# A nanobody against a YlxR domain-containing protein from Ruania

The target is a YlxR domain-containing protein from Ruania, possibly just one domain of it.

Target sequence: MSLSGGPVRTCVGCRVRTSRSSLVRLVTDPASTEAGMVSVVVDPSTSALGRGAWVHPHPDCLDRAITRRAIARALRVPVSAEYSRVVEWFDQNTA

Starting nanobody: QVQLVESGGGLVQAGGSLRLSCAASGRSFRVPVMAWFRQAPGKEREFVAAVNRDGSTNYADSVKGRFTISRDNAKNTVFLQMNSLKPEDTAVYYCAARASPDVTSTDPSRYYWGQGTQVTVSS

The predicted pose of the binder on its target:
Amino acid sequence: MSLSGGPVRTCVGCRVRTSRSSLVRLVTDPASTEAGMVSVVVDPSTSALGRGAWVHPHPDCLDRAITRRAIARALRVPVSAEYSRVVEWFDQNTA
Amino acid sequence: QVQLVESGGGLVQAGGSLRLSCAASGRSFRVPVMAWFRQAPGKEREFVAAVNRDGSTNYADSVKGRFTISRDNAKNTVFLQMNSLKPEDTAVYYCAARASPDVTSTDPSRYYWGQGTQVTVSS
């Protein structure tokens, strides 16, 4: 594992620091801030503006991050935030 | 895309018991909150009970002490044990799931829905 070439982030699920390339970035959906409901989405290009939360592409890490409200804390959004788009993305893109 | 399949509904005499089951399937089967709602003829769908993956629960006042919600996280299945059933418990019971850890929301607009199972309590 090389430490010289890339940025490091902490997985909000398991709290392990690792290469950014090993993690998935989550952001607040800017379109969802209307109507009083906040939705979280995946940012696959890692280029979306604003706060990000990083998580391993494993269902267990996502599960822990949502249940323990770590994503809400990292994004500074209400605990009532919705994760259906993130769950769908993980379902389609992880084993 | 969560698929929810209810079972266990039927006809039971007042004072009896019934156990509902709901299996969540699809690759997003690890939804944080699973819940039961019910809808009697001519009435709006009302919240019955919810359970988080961590075991925390919320119950409607009308069912506290009589109904128990539980889940098997390994099987992604939620159960509703209904005891001391009354004719006013007659309704279609819907399994529901929400991709949020908040068990306190009773707003039906935020849930994924099953097709429902009929529970009829006769006097």

Residues are numbered sequentially along each chain, not by an antibody scheme. Structures and outcomes are all computed, so every verdict comes from prediction rather than an assay.

The nanobody's CDR1 lies against target helices: Arg27 and Ser28 meet target Asp91, Arg30 meets Pro59 and Asp60, and Pro32 rests on Ile66. In CDR2, Arg53 pairs with target Asp63. CDR3 follows the target loop from Ser80 to Tyr83, with Pro101 against target Ile66 and Arg69.

Each variant carries substitutions in the nanobody and is compared with the reference, the best design so far.

## CDR1 and CDR3 across the target's face

Problem: What does p.Arg98Phe do in CDR3?

Solution: The variant is inferior by the score. Arg98 forms a salt bridge with target Glu82, which an uncharged ring cannot reproduce. That may explain the result, although the variant has no reliable pose to inspect.

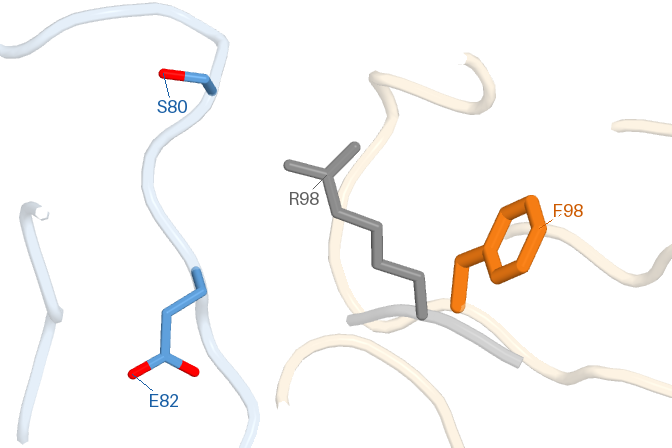
The p.Arg98Phe site near target Ser80 and Glu82, with the old side chain gray, the new one orange and target residues blue. The close-ups each come from a single predicted structure, whose polar contacts are dashed; the description keeps to bonds found in a majority of the models.

Problem: How do p.Phe29Tyr, p.Arg30Ser and p.Val31Phe fare together in CDR1?

Solution: They come out behind in the prediction. Phe29 and Val31 have no consistent contacts to lose, whereas Arg30 lies on target Pro59 and pairs with Asp60. The variant cannot be placed with confidence, and no single substitution can be blamed.

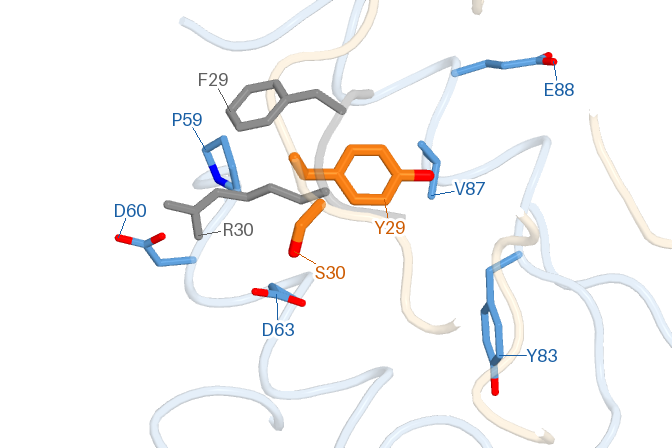
The p.Phe29Tyr and p.Arg30Ser sites, with the variant laid onto the earlier pose, near target Pro59, Asp60, Asp63 and Val87.

Problem: What follows from p.Ser100Tyr in CDR3?

Solution: Predicted binding is reduced. Ser100 hydrogen-bonds to the backbone of target Ala81. Tyrosine also has a hydroxyl, but holds it much farther out, probably too far for the same bond. Its pose remains uncertain.

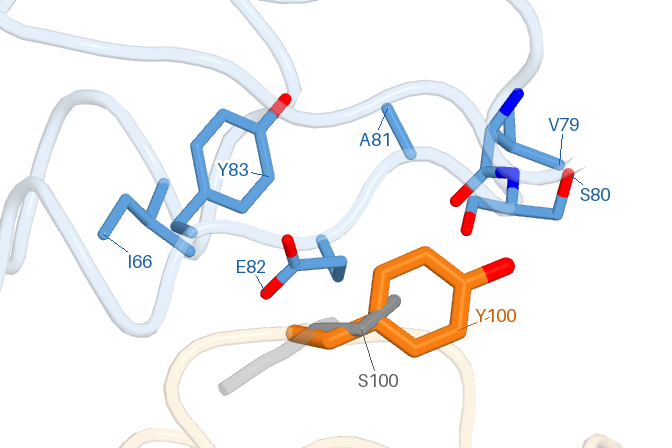
The p.Ser100Tyr site beside target Ile66 and the Val79 to Tyr83 loop.

Problem: What happens when p.Arg30Ser in CDR1 is combined with p.Pro101Thr in CDR3?

Solution: The modelled interface improves, and this variant becomes the reference. Thr101 keeps proline's packing against target Ile66 and Arg69 and adds hydrogen bonds to Arg69 and the Val79 backbone. Unlike proline, threonine offers a hydroxyl and a backbone NH, which plausibly suit this partly polar spot.

Ser30 gives up target Pro59 and Asp60 and only grazes Asp63. Nearby, Phe29 settles on target Asp63 and Val87, while Ser28 loses its hydrogen bond to Asp91 and gains contact with Pro59. The credit belongs to the pair.

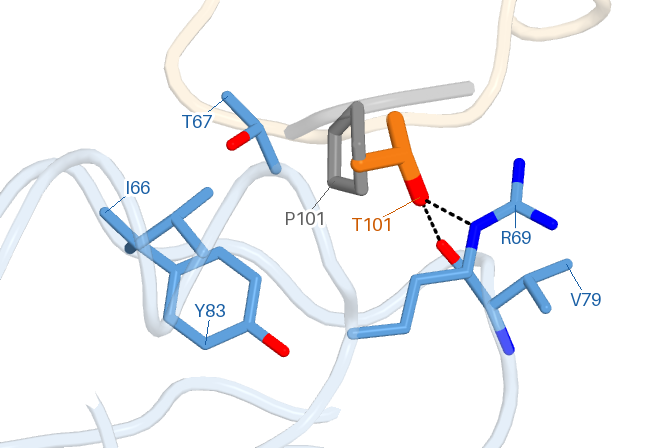
The p.Pro101Thr site with target Ile66, Arg69 and Val79.

## The middle of CDR3 and the CDR1 loop

Problem: How does p.Asp102Glu fare in CDR3?

Solution: It is predicted to be damaging. Asp102 rests against target Ser80, and the variant yields no dependable pose. Glutamate keeps the charge but adds a methylene, suggesting that length matters here.

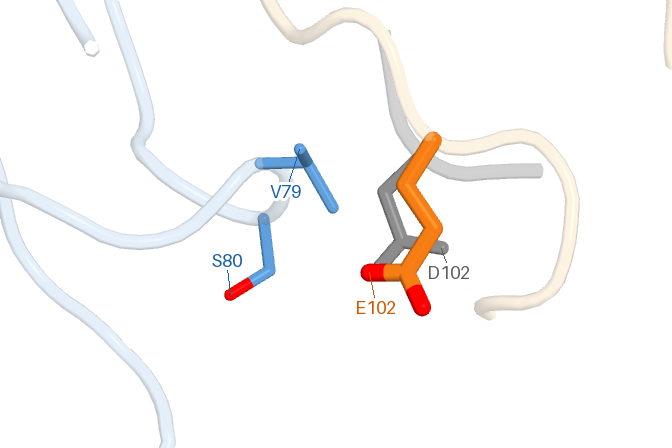
The p.Asp102Glu site next to target Val79 and Ser80.

Problem: What about p.Phe29Tyr, p.Asp102Glu and p.Thr106Phe together?

Solution: The modelled interface deteriorates sharply. In the reference, Phe29 contacts target Asp63 and Val87, Asp102 contacts Ser80, and Thr106 has no regular partner. The variant's placement is unresolved. Glu102 is already unfavorable alone, but the share of the other two is unknown.

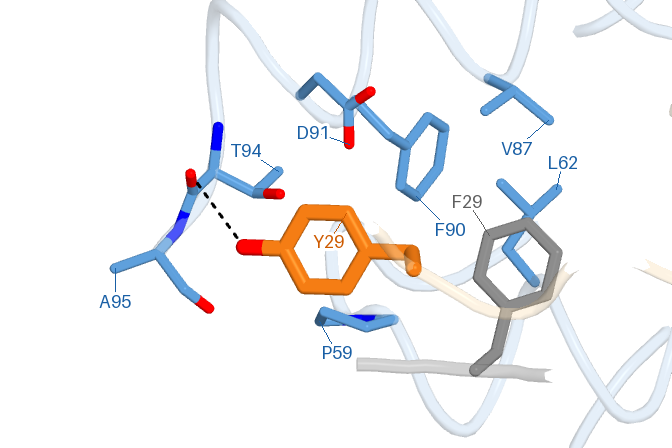
The p.Phe29Tyr site among target Pro59, Leu62, Val87, Phe90 and Asp91.

Problem: What is the effect of p.Ser100Gly?

Solution: This variant comes out behind in the prediction, without a trustworthy pose. Glycine lacks the hydroxyl that can bond to the target Ala81 backbone, and it may loosen the loop. Taken with the tyrosine result, this suggests a need for a short hydrogen-bond donor.

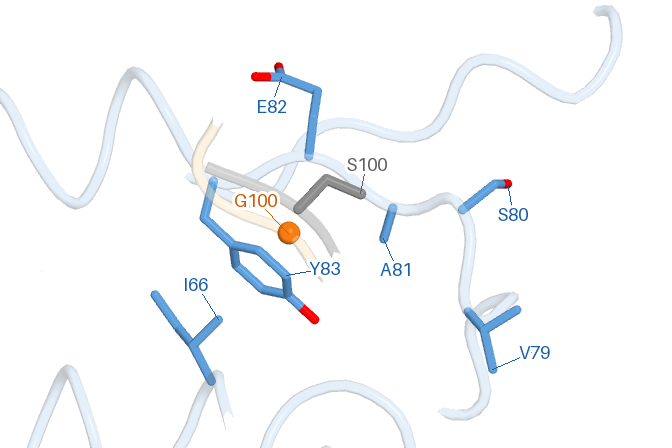
The p.Ser100Gly site alongside target Ser80, Ala81, Glu82 and Tyr83.

Problem: How does CDR1 respond to p.Phe29Tyr, p.Val31Phe and p.Met34Ile?

Solution: Predicted binding is improved, and all three are carried forward. Tyr29 keeps target Asp63 but trades Val87 for Pro59. Phe31 takes up Val87, where Val31 had no lasting contact, so two rings now cover hydrophobic parts of the helices. Residue 34 has no stable target contact before or after.

Elsewhere, Arg27 reaches target Pro59 and Arg110 bonds to Ser39, while Arg98 loses its salt bridge to Glu82. No substitution is isolated. The same residues at 29, 30 and 31 fare worse in the starting design, so their value seems to depend on context, here Thr101 and Ile34.

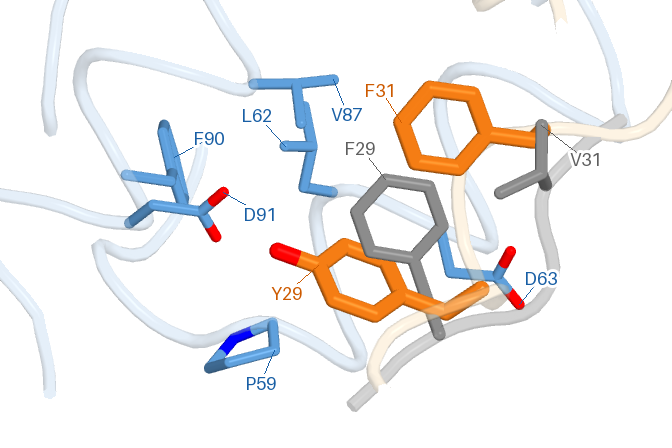
The p.Phe29Tyr and p.Val31Phe sites against target Pro59, Asp63 and Val87.

## CDR3 along the target's Ser80 to Tyr83 loop

Problem: What comes of p.Ala99Leu, p.Ser100Asn and p.Arg110Leu?

Solution: The variant is far inferior by the score, and no convincing pose emerges. In the reference, Ala99 lies on target Tyr83 with a backbone-to-backbone hydrogen bond, and Ser100 bonds to Ala81. Arg110 bonds to target Ser39 and pairs with Glu82, though it sits near the like-charged Arg85. Larger residues at 99 and 100 may crowd the backbones, and Leu110 cannot make polar side-chain contacts, but these causes cannot be separated.

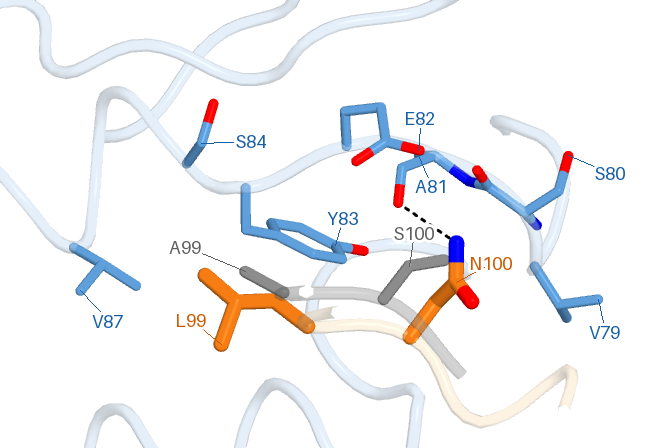
The p.Ala99Leu and p.Ser100Asn sites by target Ala81, Glu82, Tyr83 and Ser84.

Problem: How do p.Arg98Asn and p.Ala99Trp perform?

Solution: They come out far behind in the prediction, with no credible placement. Arg98 only brushes target Ser80 and Glu82 in this reference, while Ala99 pairs with the Tyr83 backbone. A bulky indole could obstruct that close approach, although the lost charge at 98 may contribute too.

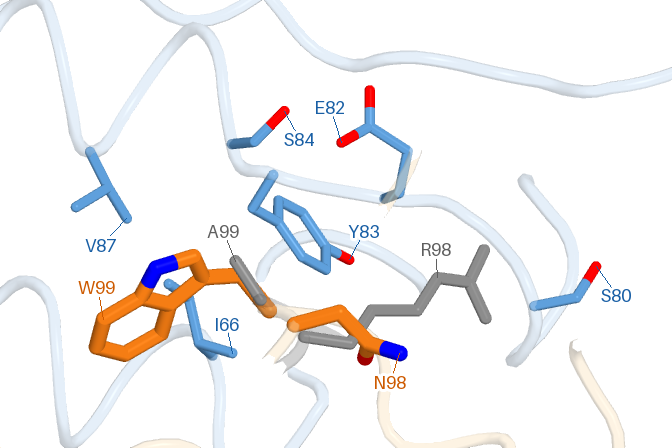
The p.Arg98Asn and p.Ala99Trp sites near target Ser80, Glu82 and Tyr83.

Problem: What does p.Asp102Glu do in the current reference?

Solution: Predicted binding is greatly reduced. Glu102 lies against target Ser80 just as aspartate does. Arg110 loses its bond to target Ser39 and Ser100 its packing on Glu82, while Arg98 regains its salt bridge and Ala99 meets Ser84. These mixed changes do not explain so large a drop.

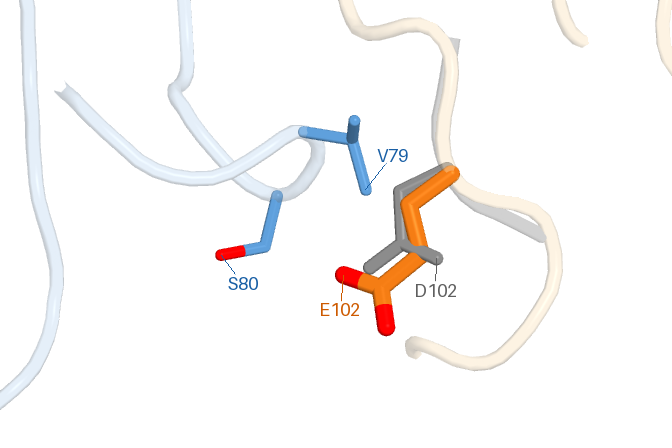
The p.Asp102Glu site with target Val79 and Ser80.

## Position 32 in CDR1 and the CDR3 loop

Problem: What is the result of p.Pro32Leu in CDR1?

Solution: The substitution is predicted to be advantageous and enters the reference. Pro32 rests on target Ile66, yet Leu32 has no persistent contact. Instead, Arg27 gains hydrogen bonds to target Thr94 and to the backbones of Phe90 and Thr94. Thr101 loses its packing and backbone bond with target Arg69, and Arg110 its bond to Ser39. The benefit is probably indirect: removing proline's ring may let CDR1 reposition Arg27.

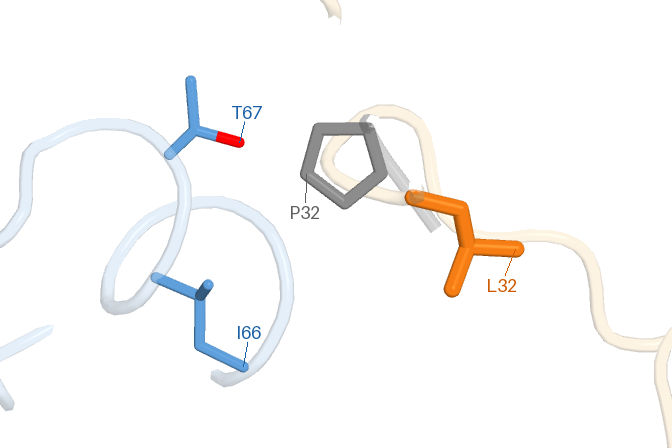
The p.Pro32Leu site near target Ile66 and Thr67.

Problem: How do p.Ser100Gly and p.Thr106Phe fare together?

Solution: The modelled interface deteriorates greatly. Gly100 loses the hydrogen bond to target Ala81 and only skims Ala81 and Tyr83. Residue 106 has no consistent contact in either form. The missing bond fits the earlier glycine result, but need not be the whole cause.

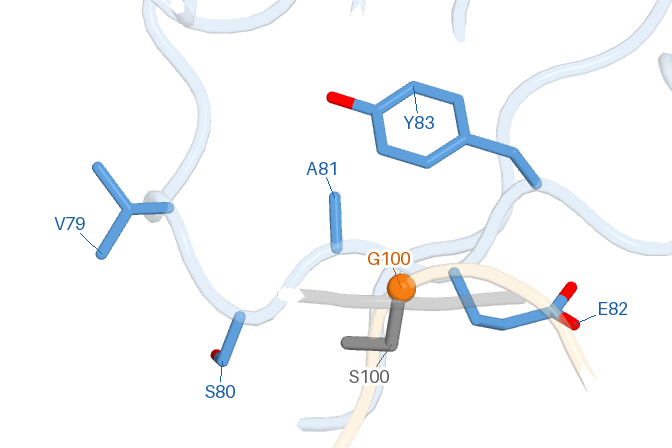
The p.Ser100Gly site facing target Ala81 and Tyr83.

Problem: What happens with p.Leu32Tyr and p.Asp102Glu?

Solution: The pair is inferior by the score, and the nanobody shifts on the target. Tyr32 lightly touches target Ser84 and Val87, while Glu102 trades Ser80 for a salt bridge with Arg69. Ser28 bonds to target Asp91, and Phe31 meets Pro59 and Leu62. However, Arg27 loses hydrogen bonds to target Phe90, Thr94 and Ala95, which may outweigh those gains.

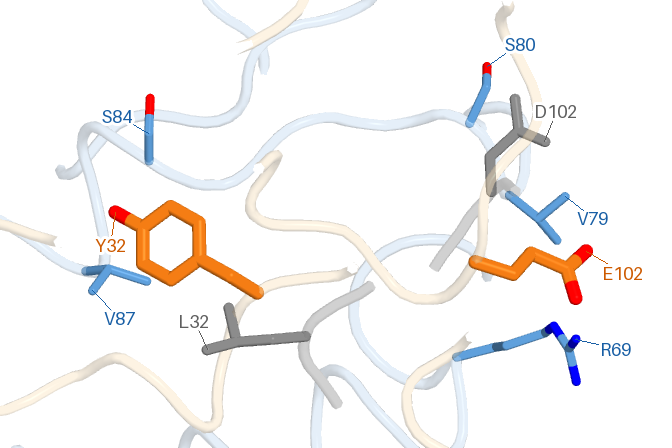
The p.Leu32Tyr and p.Asp102Glu sites with target Arg69, Ser80, Ser84 and Val87.

Problem: What does p.Thr106Phe do alone?

Solution: It is predicted to be severely damaging. Neither threonine nor phenylalanine holds a target contact here, so the contacts offer no explanation. An effect on the shape of CDR3 is possible, and this substitution may also have hurt the earlier combinations containing it.

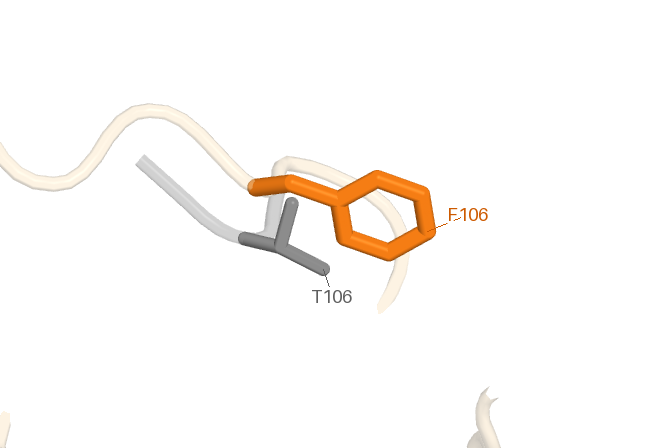
The p.Thr106Phe site, with no target residue close enough to be drawn.

Problem: How does CDR3 respond to p.Arg98Lys and p.Thr101Lys?

Solution: Predicted binding is strongly reduced, and the pose moves. In this reference, Arg98 pairs with target Glu82, while Thr101 lies on Ile66 and bonds to Arg69. Neither lysine keeps a stable contact, and Arg27 loses bonds to target Phe90 and Thr94. Positive charge alone seems insufficient at 98, and at 101 it may be repelled by Arg69. Either change could be responsible.

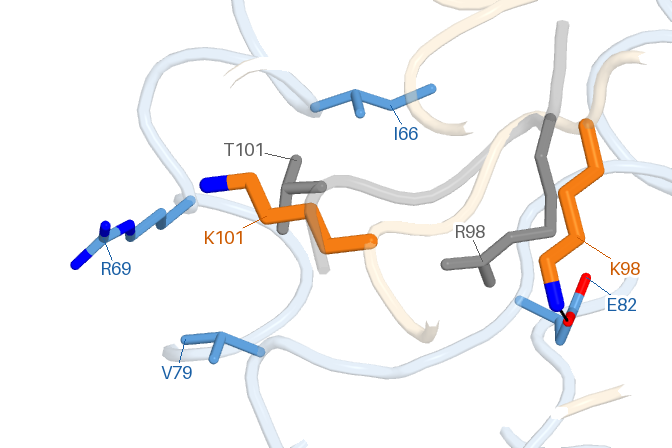
The p.Arg98Lys and p.Thr101Lys sites near target Ile66, Arg69 and Glu82.

## CDR1 against the target's helices

Problem: What is the effect of p.Tyr29Leu?

Solution: The variant comes out far behind in the prediction. Tyr29 sits against target Pro59, Leu62, Asp63 and Val87, and Leu29 exchanges Pro59 for Ile66. Tyr112 gains a bond to target Glu88, but Arg27 loses those to the Phe90 and Ala95 backbones. Hydrophobic packing alone appears insufficient, perhaps because tyrosine also helps position the loop.

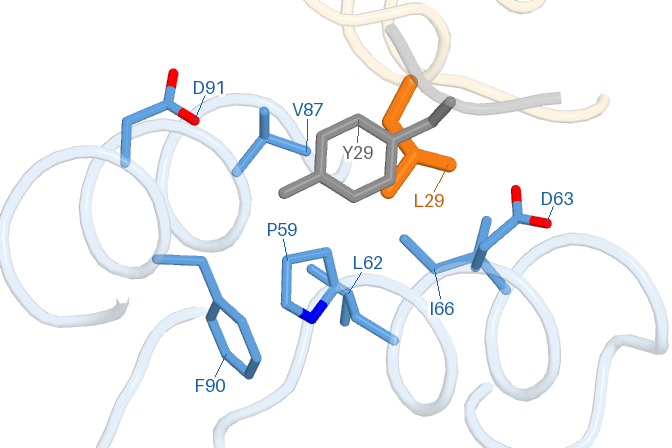
The p.Tyr29Leu site among target Pro59, Leu62, Asp63, Ile66 and Val87.

Problem: How does p.Phe31Ile fare?

Solution: The modelled interface deteriorates. Phe31 has no regular target contact in this reference, nor does Ile31, and Tyr29 even gains a hydrogen bond to target Asp91. The contacts leave the result unexplained, though the ring might support CDR1's shape.

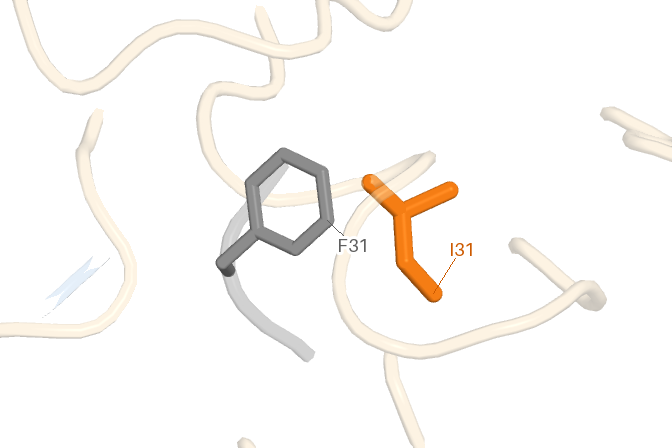
The p.Phe31Ile site, with the old binder laid onto the new pose and no target residue close enough to be drawn.

Problem: What follows from p.Tyr29Phe?

Solution: It is far inferior by the score. Phe29 retains none of tyrosine's steady contacts with target Pro59, Leu62, Asp63 and Val87. Only a hydroxyl is removed, so that group seems to help seat the ring, although no target hydrogen bond to it is evident in the reference. Phenylalanine does make contacts in an earlier design, so this need may be specific to the remodelled loop.

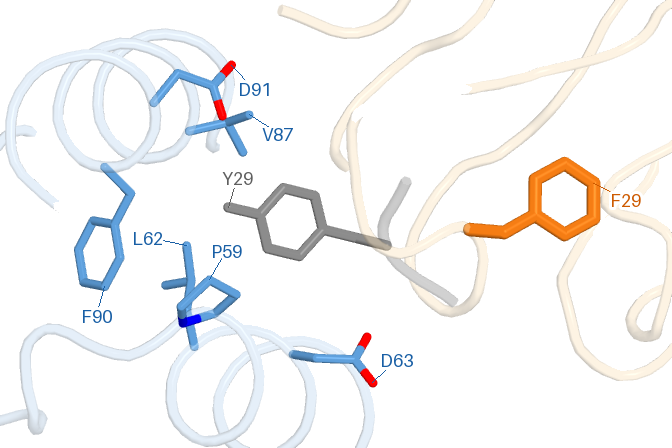
The p.Tyr29Phe site among target Pro59, Leu62, Asp63 and Val87.

## The whole interface

The best design carries p.Phe29Tyr, p.Arg30Ser, p.Val31Phe, p.Pro32Leu, p.Met34Ile and p.Pro101Thr. It comes out far ahead of the start in the prediction, and its interface is modelled with moderate confidence.

Final nanobody: QVQLVESGGGLVQAGGSLRLSCAASGRSYSFLVIAWFRQAPGKEREFVAAVNRDGSTNYADSVKGRFTISRDNAKNTVFLQMNSLKPEDTAVYYCAARASTDVTSTDPSRYYWGQGTQVTVSS

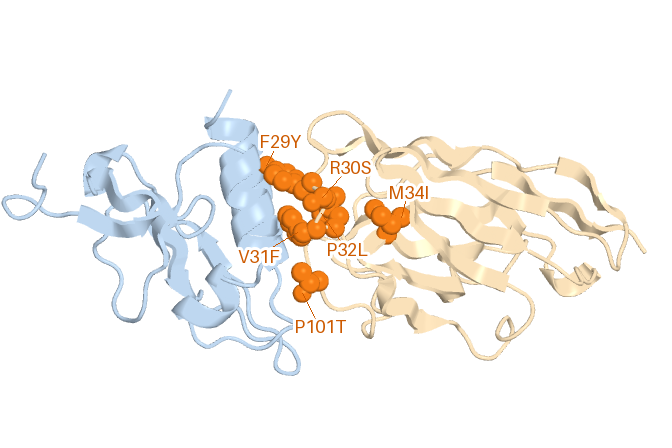
The whole final complex, with the target pale blue, the binder pale orange and side chains that differ from the start as orange spheres.

In CDR1, the predictions favor tyrosine at 29, lying against target Pro59, Leu62, Asp63 and Val87. Beside it, the long hydrogen-bond donor Arg27 rests on target Asp91 and reaches Phe90, Thr94 and Ala95. Phe31 is preferred to isoleucine and Leu32 to proline, although neither holds a steady contact.

In CDR3, they favor small residues along the target's loop: Ala99 paired with the Tyr83 backbone, Ser100 bonded to Ala81 and Asp102 against Ser80. The compact, polar Thr101 suits target Ile66 and Arg69, while Arg98 and Arg110 meet Glu82. The evidence at 99, 101 and 110 comes only from combined substitutions.

The predictions argue against bulk at 99 or 100, glycine at 100, glutamate at 102, phenylalanine at 106 and replacing Arg98. In the final loop, they also disfavor leucine or phenylalanine at 29, so even a conservative substitution can be costly against this target.